Interface edits in a minibinder designed against Protein Ves

The target is Protein Ves from Shigella boydii serotype 18.

Target sequence: MEYFDMRKMSVNLWRNAAGETREICTFPPAKRDFYWRASIASIAANGEFSLFPGMERIVTLLEGGEMLLESADRFNHTLKPLQPFAFAADQVVKAKLTEGQMSMDFNIMTRLDVCKAKVRIAERTFTTFGSRGGVVFVINGAWQLGDKLLTTDQGACWFDGRHTLRLLQPQGKLLFSEINWLAGHSPDQVQ

Starting binder sequence: METEEELLEEIRRRWNKLKESIGSLRSRKKFFLKESKELQKRQKEFVKRFPDSENAKEFNSLEI

Predicted starting complex, target first:
Amino acid sequence: MEYFDMRKMSVNLWRNAAGETREICTFPPAKRDFYWRASIASIAANGEFSLFPGMERIVTLLEGGEMLLESADRFNHTLKPLQPFAFAADQVVKAKLTEGQMSMDFNIMTRLDVCKAKVRIAERTFTTFGSRGGVVFVINGAWQLGDKLLTTDQGACWFDGRHTLRLLQPQGKLLFSEINWLAGHSPDQVQ
Amino acid sequence: METEEELLEEIRRRWNKLKESIGSLRSRKKFFLKESKELQKRQKEFVKRFPDSENAKEFNSLEI
Repeated sequence: MEYFDMRKMSVNLWRNAAGETREICTFPPAKRDFYWRASIASIAANGEFSLFPGMERIVTLLEGGEMLLESADRFNHTLKPLQPFAFAADQVVKAKLTEGQMSMDFNIMTRLDVCKAKVRIAERTFTTFGSRGGVVFVINGAWQLGDKLLTTDQGACWFDGRHTLRLLQPQGKLLFSEINWLAGHSPDQVQ
Repeated sequence: METEEELLEEIRRRWNKLKESIGSLRSRKKFFLKESKELQKRQKEFVKRFPDSENAKEFNSLEI
């Protein structure tokens, strides 16, 4: 279990100065190639998403301006707040920002033949299934995870185990990315 | 007078200034947008003046 606070994380400023990335975690952390990765990106200019052959990307707008995502003849999609959108990461996808605004996005990438992510916004207490990876990021409210209190811009990631996210106040929103292993794969077998 | 090396040093200085300005999106958004725009302007000038430079390829990237 690794806890994080977006406000305290190191940033990777992009060479083209168009944005920055905060890496949350990868699995496995000791290997060159990951099976899945979670990050938060802040995007300040139009551009094209990096290509990752063999992977799926799910993007969720956390804050800032809406983005128009375009992939030639495949789709033309407006990324709206807290509405996850999935696309194959080997596709050229252009992002067009709302003029004069930045967009902050949660990203989860998974290797297509190994695992699959599902991203949702939780508004109630929930318990996870064992043998699944997970990432949680608090949008608002107070959320208890074990003996840890998580509030806005805080979160946690894990690679297995059963975890309960308890909402302590009448209202709150939390991004939950759940990672399921496909048949013939598991975190214990990929070590 | 502005040589390739002098322009590259300015780009590096602006990049470091922006990198060192760590904070929340809300608290530094205006600063980031302004500084990113100025840095990109200088990067585009570098690409125009020194198109064969290794650095020109990186500055001209549209990757996000």

All structures and binding outcomes described here are computed predictions, and none comes from a laboratory measurement.

Step 1. Trp15Arg, Phe32Tyr and Ile64Phe together are computed to be unfavorable against the starting design, which remains the reference (the best design so far). Binder Arg15 extends hydrogen bonding along the target backbone from Leu13 to Arg15. Tyr32 bonds to target Glu20, while binder Arg28 loses its salt bridge to that residue. At the binder's C-terminus, Phe64 reaches target Ala95 but gives up the backbone pairing with Glu48. These losses may outweigh the gains, although no edit is isolated.

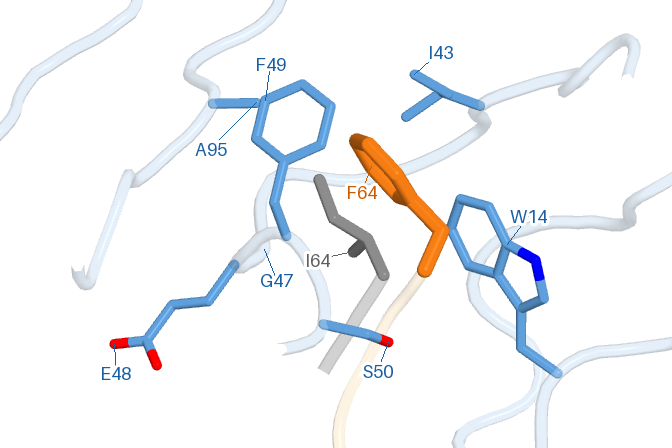
Ile64Phe beside target Trp14, Glu48, Phe49 and Ala95, with the old side chain in gray, the new one in orange and target residues in blue. In every panel, a dashed line is a polar contact in that particular model; only those that persist from model to model count as bonds in the text.

Step 2. Phe32Ile alone is computed to be unfavorable. From the binder's second helix, Phe32 rests against target Leu13, Gly19, Ala44 and Met102, whereas the variant cannot be placed reliably. A shorter, branched side chain probably fails to span the surface that an aromatic ring covers.

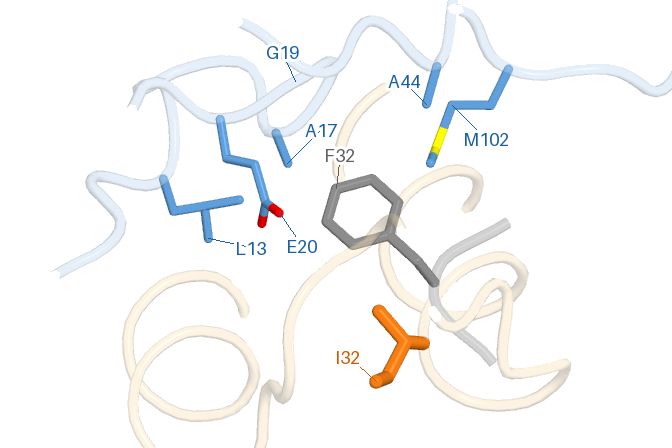
Phe32Ile with target Leu13, Gly19, Ala44 and Met102.

Step 3. The combination of Trp15Ile, Arg26Lys and Phe32Asn is computed to be unfavorable. The binder shifts, and position 15 in its first helix leaves target Leu13 and the Trp14 backbone for Asn16 and Ala17. Neither Lys26 nor Asn32 holds a lasting contact, so the former salt bridge to target Glu63 and the aromatic packing both disappear. Any of these losses could contribute.

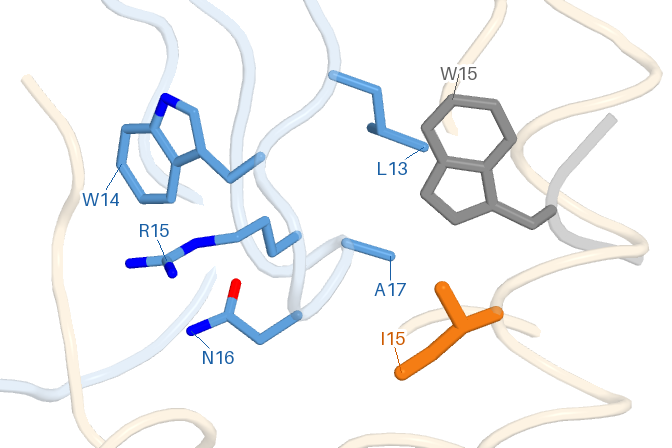
Trp15Ile along the target segment from Leu13 to Ala17.

Step 4. Glu63Asn, in the binder's C-terminal tail, is computed to be unfavorable. The glutamate bonds to target Ser50 through its side chain and to Asn16 through its backbone, while the asparagine only lies against target Trp14. That packing seems a poor return for the lost hydrogen bonds.

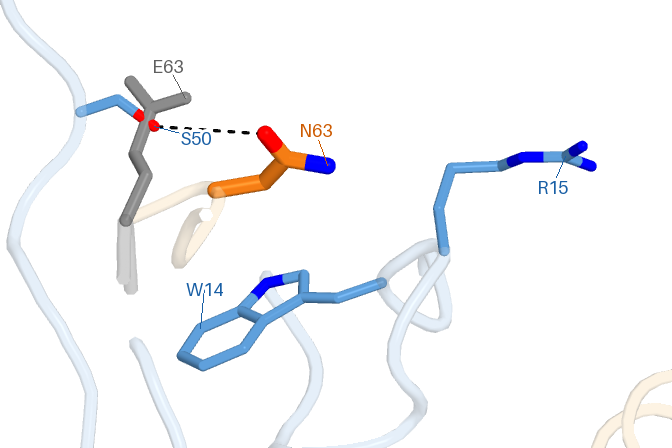
Glu63Asn near target Trp14, Arg15 and Ser50, with the old binder overlaid on the new pose.

Step 5. With Leu25Ile, Leu33Phe and Glu63Asp, the computed outcome is unfavorable. Ile25 and Phe33 touch more of the surface around target Met102, and Asp63 moves from target Ser50 and Asn16 to Trp14 and Thr21. However, the binder settles differently, and its Phe32 loses target Gly19 and Met102. The added packing may come at the expense of an existing fit.

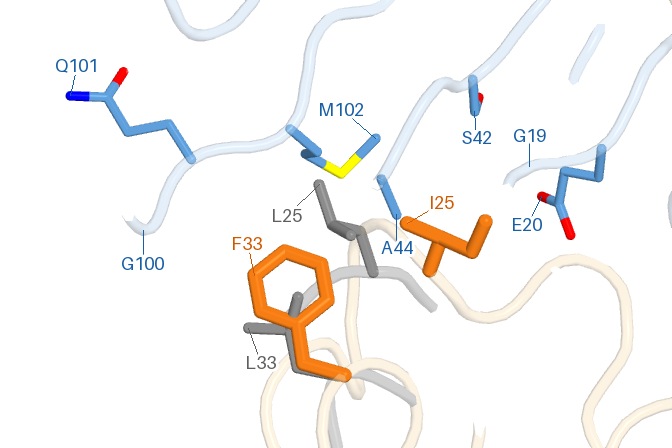
Leu25Ile and Leu33Phe near target Ser42, Ala44 and Met102, with the old binder overlaid on the new pose.

Step 6. Leu25Phe is computed to be favorable, and this variant becomes the reference. The leucine, at the start of the second helix, touches only target Met102. The phenylalanine keeps that contact and spreads over target Ser42, Glu63, Gly64, Ser103 and Met104. Its broad ring probably buries this patch more fully, enough to offset a lost hydrogen bond between binder Ser36 and target Ala17.

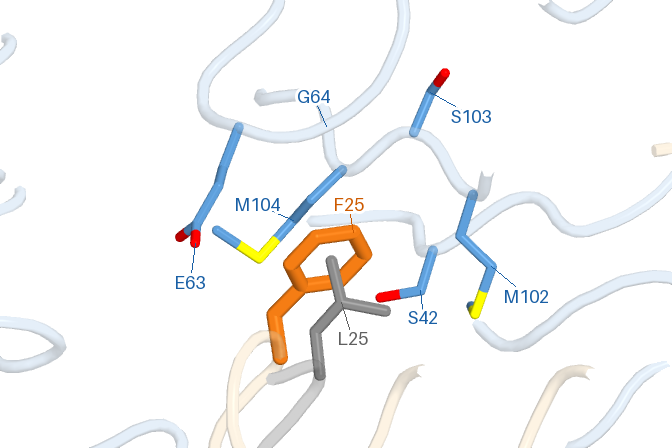
Leu25Phe with target Ser42, Glu63, Met102 and Met104.

Step 7. Arg26Asn, Arg28Gly and Phe59Ile are together computed to be strongly unfavorable. No dependable binding arrangement emerges. In the reference, binder Arg26 and Arg28 form salt bridges with target Glu63 and Glu20, respectively, while Phe59 only grazes the target. Removing those charges is a plausible cause, and glycine may also loosen the second helix.

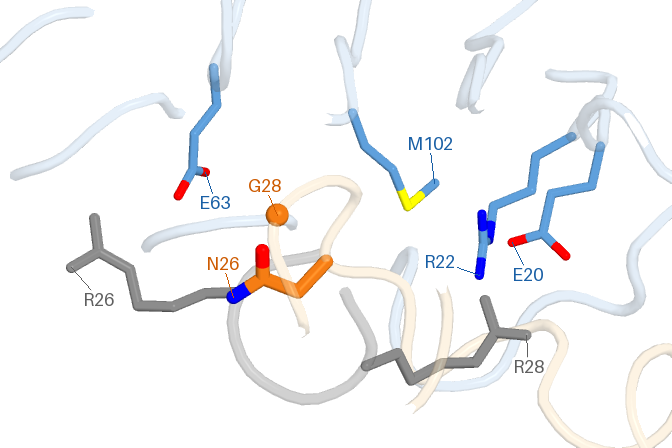
Arg26Asn and Arg28Gly near target Glu20, Arg22 and Glu63, with the variant overlaid on the reference pose.

Step 8. On its own, Ile64His is computed to be unfavorable. Histidine stays against target Trp14 and Phe49 but lacks the isoleucine's packing with Ile43 and its backbone pairing with Glu48 and Ser50. The neighboring binder Glu63 also lets go of target Ser50, which suggests a less securely seated tail.

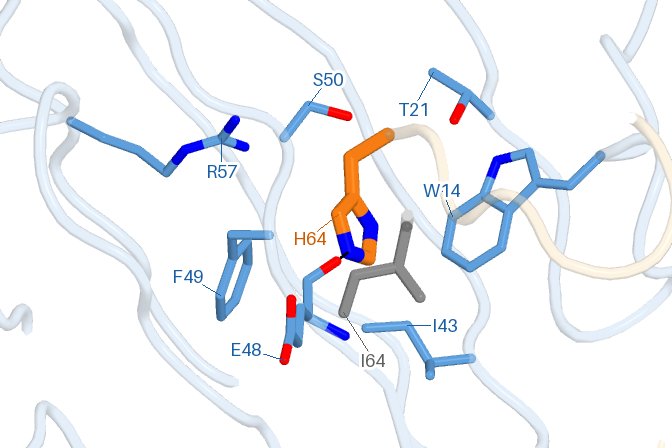
Ile64His near target Trp14, Ile43, Phe49 and Ser50, with the old binder overlaid on the new pose.

Step 9. The single edit Ser61Gln is computed to be strongly unfavorable. The serine's backbone hydrogen bond to target Asn16 disappears, and the glutamine merely brushes target Arg15 and Asn16. Some packing is lost elsewhere, including that of binder Lys19 against target Leu13. These modest changes do not fully explain so large a penalty.

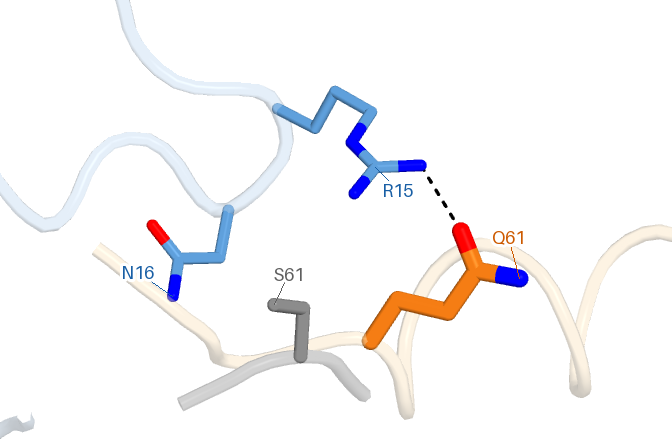
Ser61Gln beside target Arg15 and Asn16.

Step 10. For Ser24Tyr, Gln40Leu and Ile64Asn, the computed effect is unfavorable. Tyr24 adds a hydrogen bond to target Asp153, but Leu40 cannot keep the glutamine's bond to the target Asn16 backbone. Asn64 loses contact with target Ile43, Gly47 and Glu48. The tail's reduced footprint resembles that in step 8 and may again contribute.

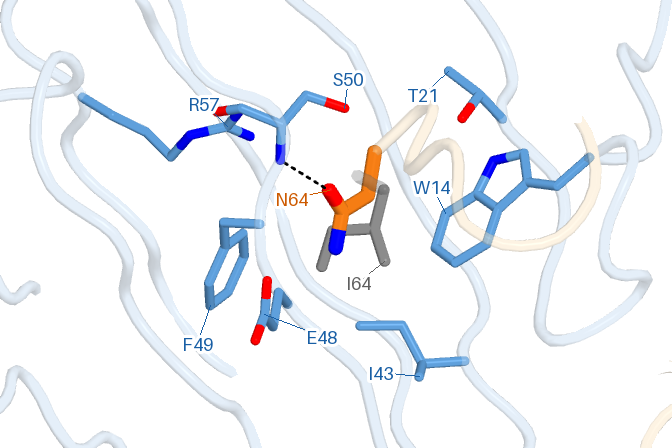
Ile64Asn near target Trp14, Ile43, Phe49 and Ser50, with the old binder overlaid on the new pose.

Step 11. Ser61Gln, Leu62Asn and Ile64His together are computed to be favorable, and all three pass into the reference. Gln61 keeps the backbone bond to target Asn16. Asn62 replaces the leucine's backbone pairing with target Glu48 by a side-chain hydrogen bond, and its backbone bonds to Ser50. His64 retains packing against target Trp14, Ile43 and Phe49 while adding bonds to Asp105 and Arg57. Because the other two edits are each unfavorable alone, Asn62 appears to seat the tail in a way that suits them.

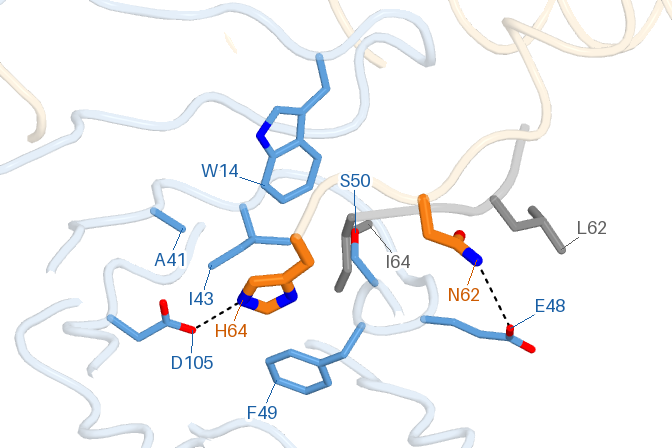
Ile64His and Leu62Asn with target Trp14, Ile43, Glu48, Ser50 and Asp105.

Step 12. Combining Phe25Leu, Glu63Asp and His64Ile is computed to be strongly unfavorable. Leu25 no longer reaches target Glu63, Ser103 or Met104. Binder Asp63 keeps only its packing against target Trp14, and Ile64 lacks the histidine's bonds to target Asp105 and Arg57. Undoing step 6 probably accounts for part of the penalty, with the tail's lost hydrogen bonds adding to it.

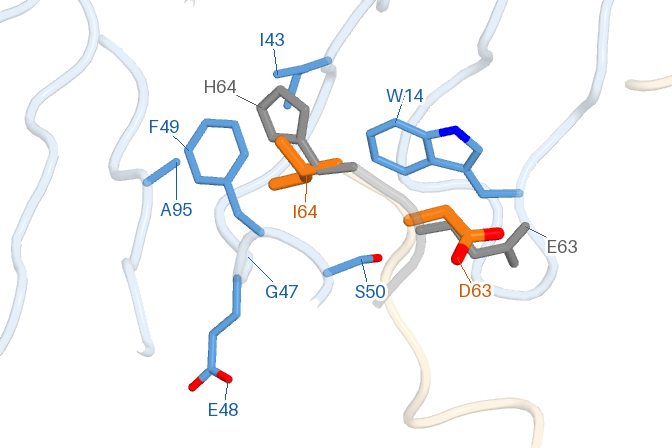
His64Ile and Glu63Asp with target Trp14, Ile43, Phe49 and Ser50.

Step 13. The set Trp15Arg, Phe59Tyr and Glu63Asp is computed to be favorable and is carried forward into the reference. Where tryptophan bonds only to the target backbone at Trp14, binder Arg15 also bonds at Leu13 and Arg15, as suits a guanidinium group rich in hydrogen-bond donors. Asp63 keeps the glutamate's contacts and adds a salt bridge to target Arg15. Tyr59, like the phenylalanine, hardly meets the target. The new polar contacts are the likeliest explanation, though no edit is isolated, and both Trp15Arg and Glu63Asp occur in earlier unfavorable combinations.

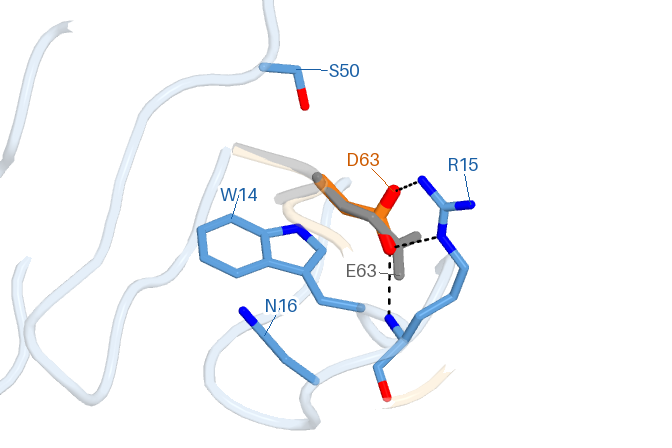
Glu63Asp with target Trp14, Arg15, Asn16 and Ser50.

Step 14. Lys19Met, Gly23Lys and Phe25Leu give a strongly unfavorable computed result. The variant has no reliable placement on the target. In the reference, Lys19 lies against target Leu13, Gly23 pairs with the target Arg7 backbone, and Phe25 covers the Met102 patch. Losing the ring is a likely cost, and the loop between the binder's first two helices may also need glycine's flexibility.

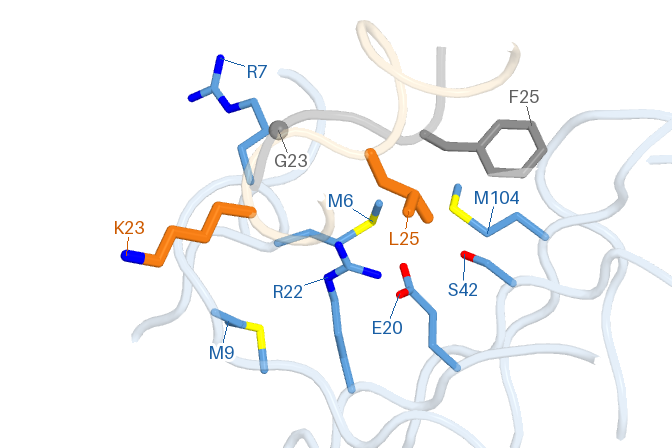
Phe25Leu and Gly23Lys near target Arg7, Arg22, Ser42 and Met104, with the variant overlaid on the reference pose.

Step 15. By itself, His64Glu is computed to be strongly unfavorable. The glutamate gains a salt bridge to target Arg57 but loses the packing against Ile43 and Phe49 and the bond to Asp105. A carboxylate seems poorly suited to a largely hydrophobic site with an acidic neighbor, even when an arginine is within reach.

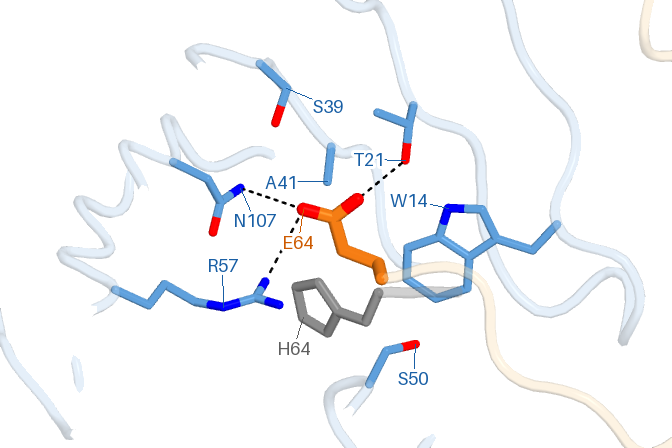
His64Glu with target Trp14, Thr21, Ser50 and Arg57.

Step 16. Asn16Lys, Phe32Tyr and Glu58Trp are computed to be roughly neutral, leaving the reference unchanged. Binder position 16 makes no persistent contact with either side chain. Tyr32 keeps target Glu20, Ala44 and Met102 but loses Leu13 and Gly19, while Trp58 leans on target Arg15, which the glutamate only skims. Tyrosine may be tolerated here, or gains and losses may cancel.

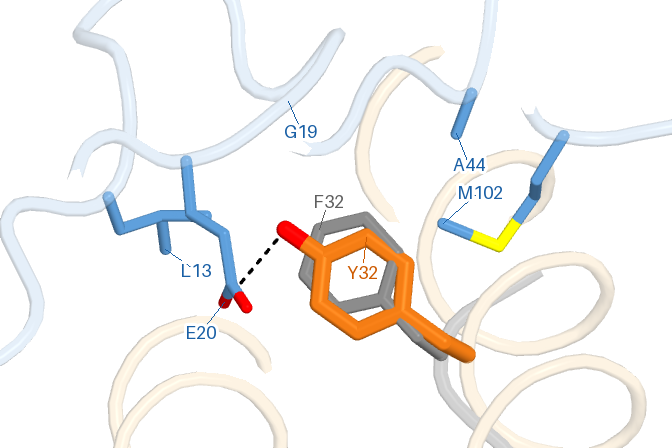
Phe32Tyr with target Leu13, Glu20, Ala44 and Met102.

Step 17. Taken together, Arg15Tyr, Gln61Val and His64Ile are computed to be strongly unfavorable. Tyr15 bonds to the target backbone only at Leu13, and Val61 loses the packing against target Arg15. Ile64 packs broadly but forfeits the bonds to target Asp105 and Arg57, and binder Asn62 loses its backbone bonds to the target. As in step 12, extra nonpolar contact apparently cannot replace the polar network.

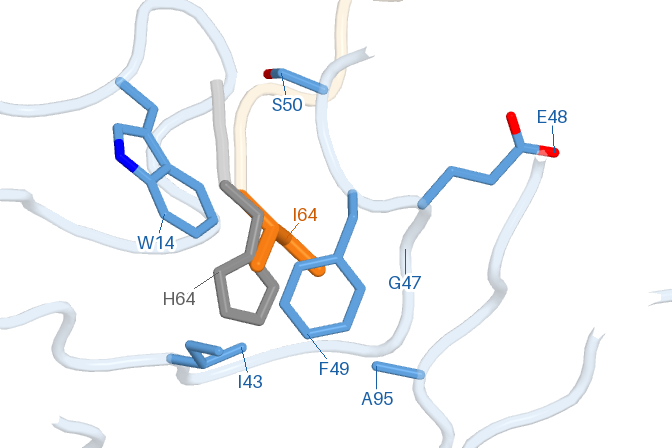
His64Ile with target Trp14, Ile43, Glu48 and Phe49.

The best design overall is the reference from step 13, which is computed to be far more favorable than the start and has a confidently predicted interface. It carries Trp15Arg, Leu25Phe, Phe59Tyr, Ser61Gln, Leu62Asn, Glu63Asp and Ile64His.

Final binder sequence: METEEELLEEIRRRRNKLKESIGSFRSRKKFFLKESKELQKRQKEFVKRFPDSENAKEYNQNDH

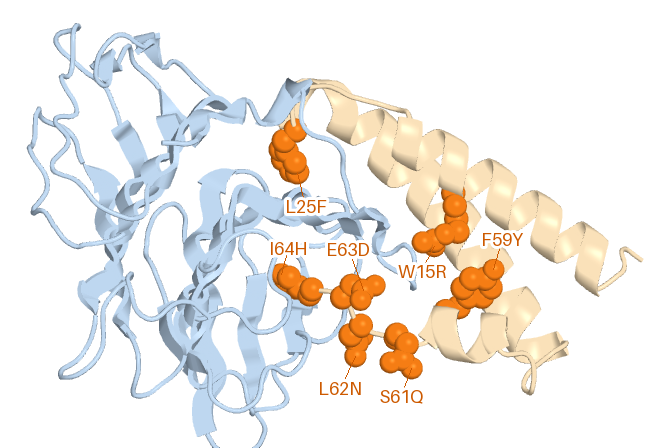
The final complex, with the target in pale blue, the binder in pale orange and the side chains that differ from the start as orange spheres.

Against this target, the predictions favor a second helix with aromatic side chains around target Met102. Binder Phe25, the only edit favorable on its own, covers target Ser42 and Met102 to Met104, while Phe32 spans Leu13, Ala44 and Met102. Beside them, binder Arg26 and Arg28 complement target Glu63 and Glu20. In the first helix, position 15 appears best served by a long hydrogen-bond donor, such as arginine, facing the target backbone around Trp14.

In the tail, the predictions favor Gln61, Asn62 and His64 as a group, joined by Asp63 next to target Arg15. Position 64 needs to pack against target Trp14, Ile43 and Phe49, and with suitable neighbors histidine does so while also bonding to Asp105. The predictions argue against smaller nonaromatic side chains at binder positions 25 and 32, an acid at 64, and Gln61 or His64 introduced alone. Removing the second helix's Arg26 and Arg28 or replacing the loop's Gly23 also looks risky, although that evidence comes only from combined edits.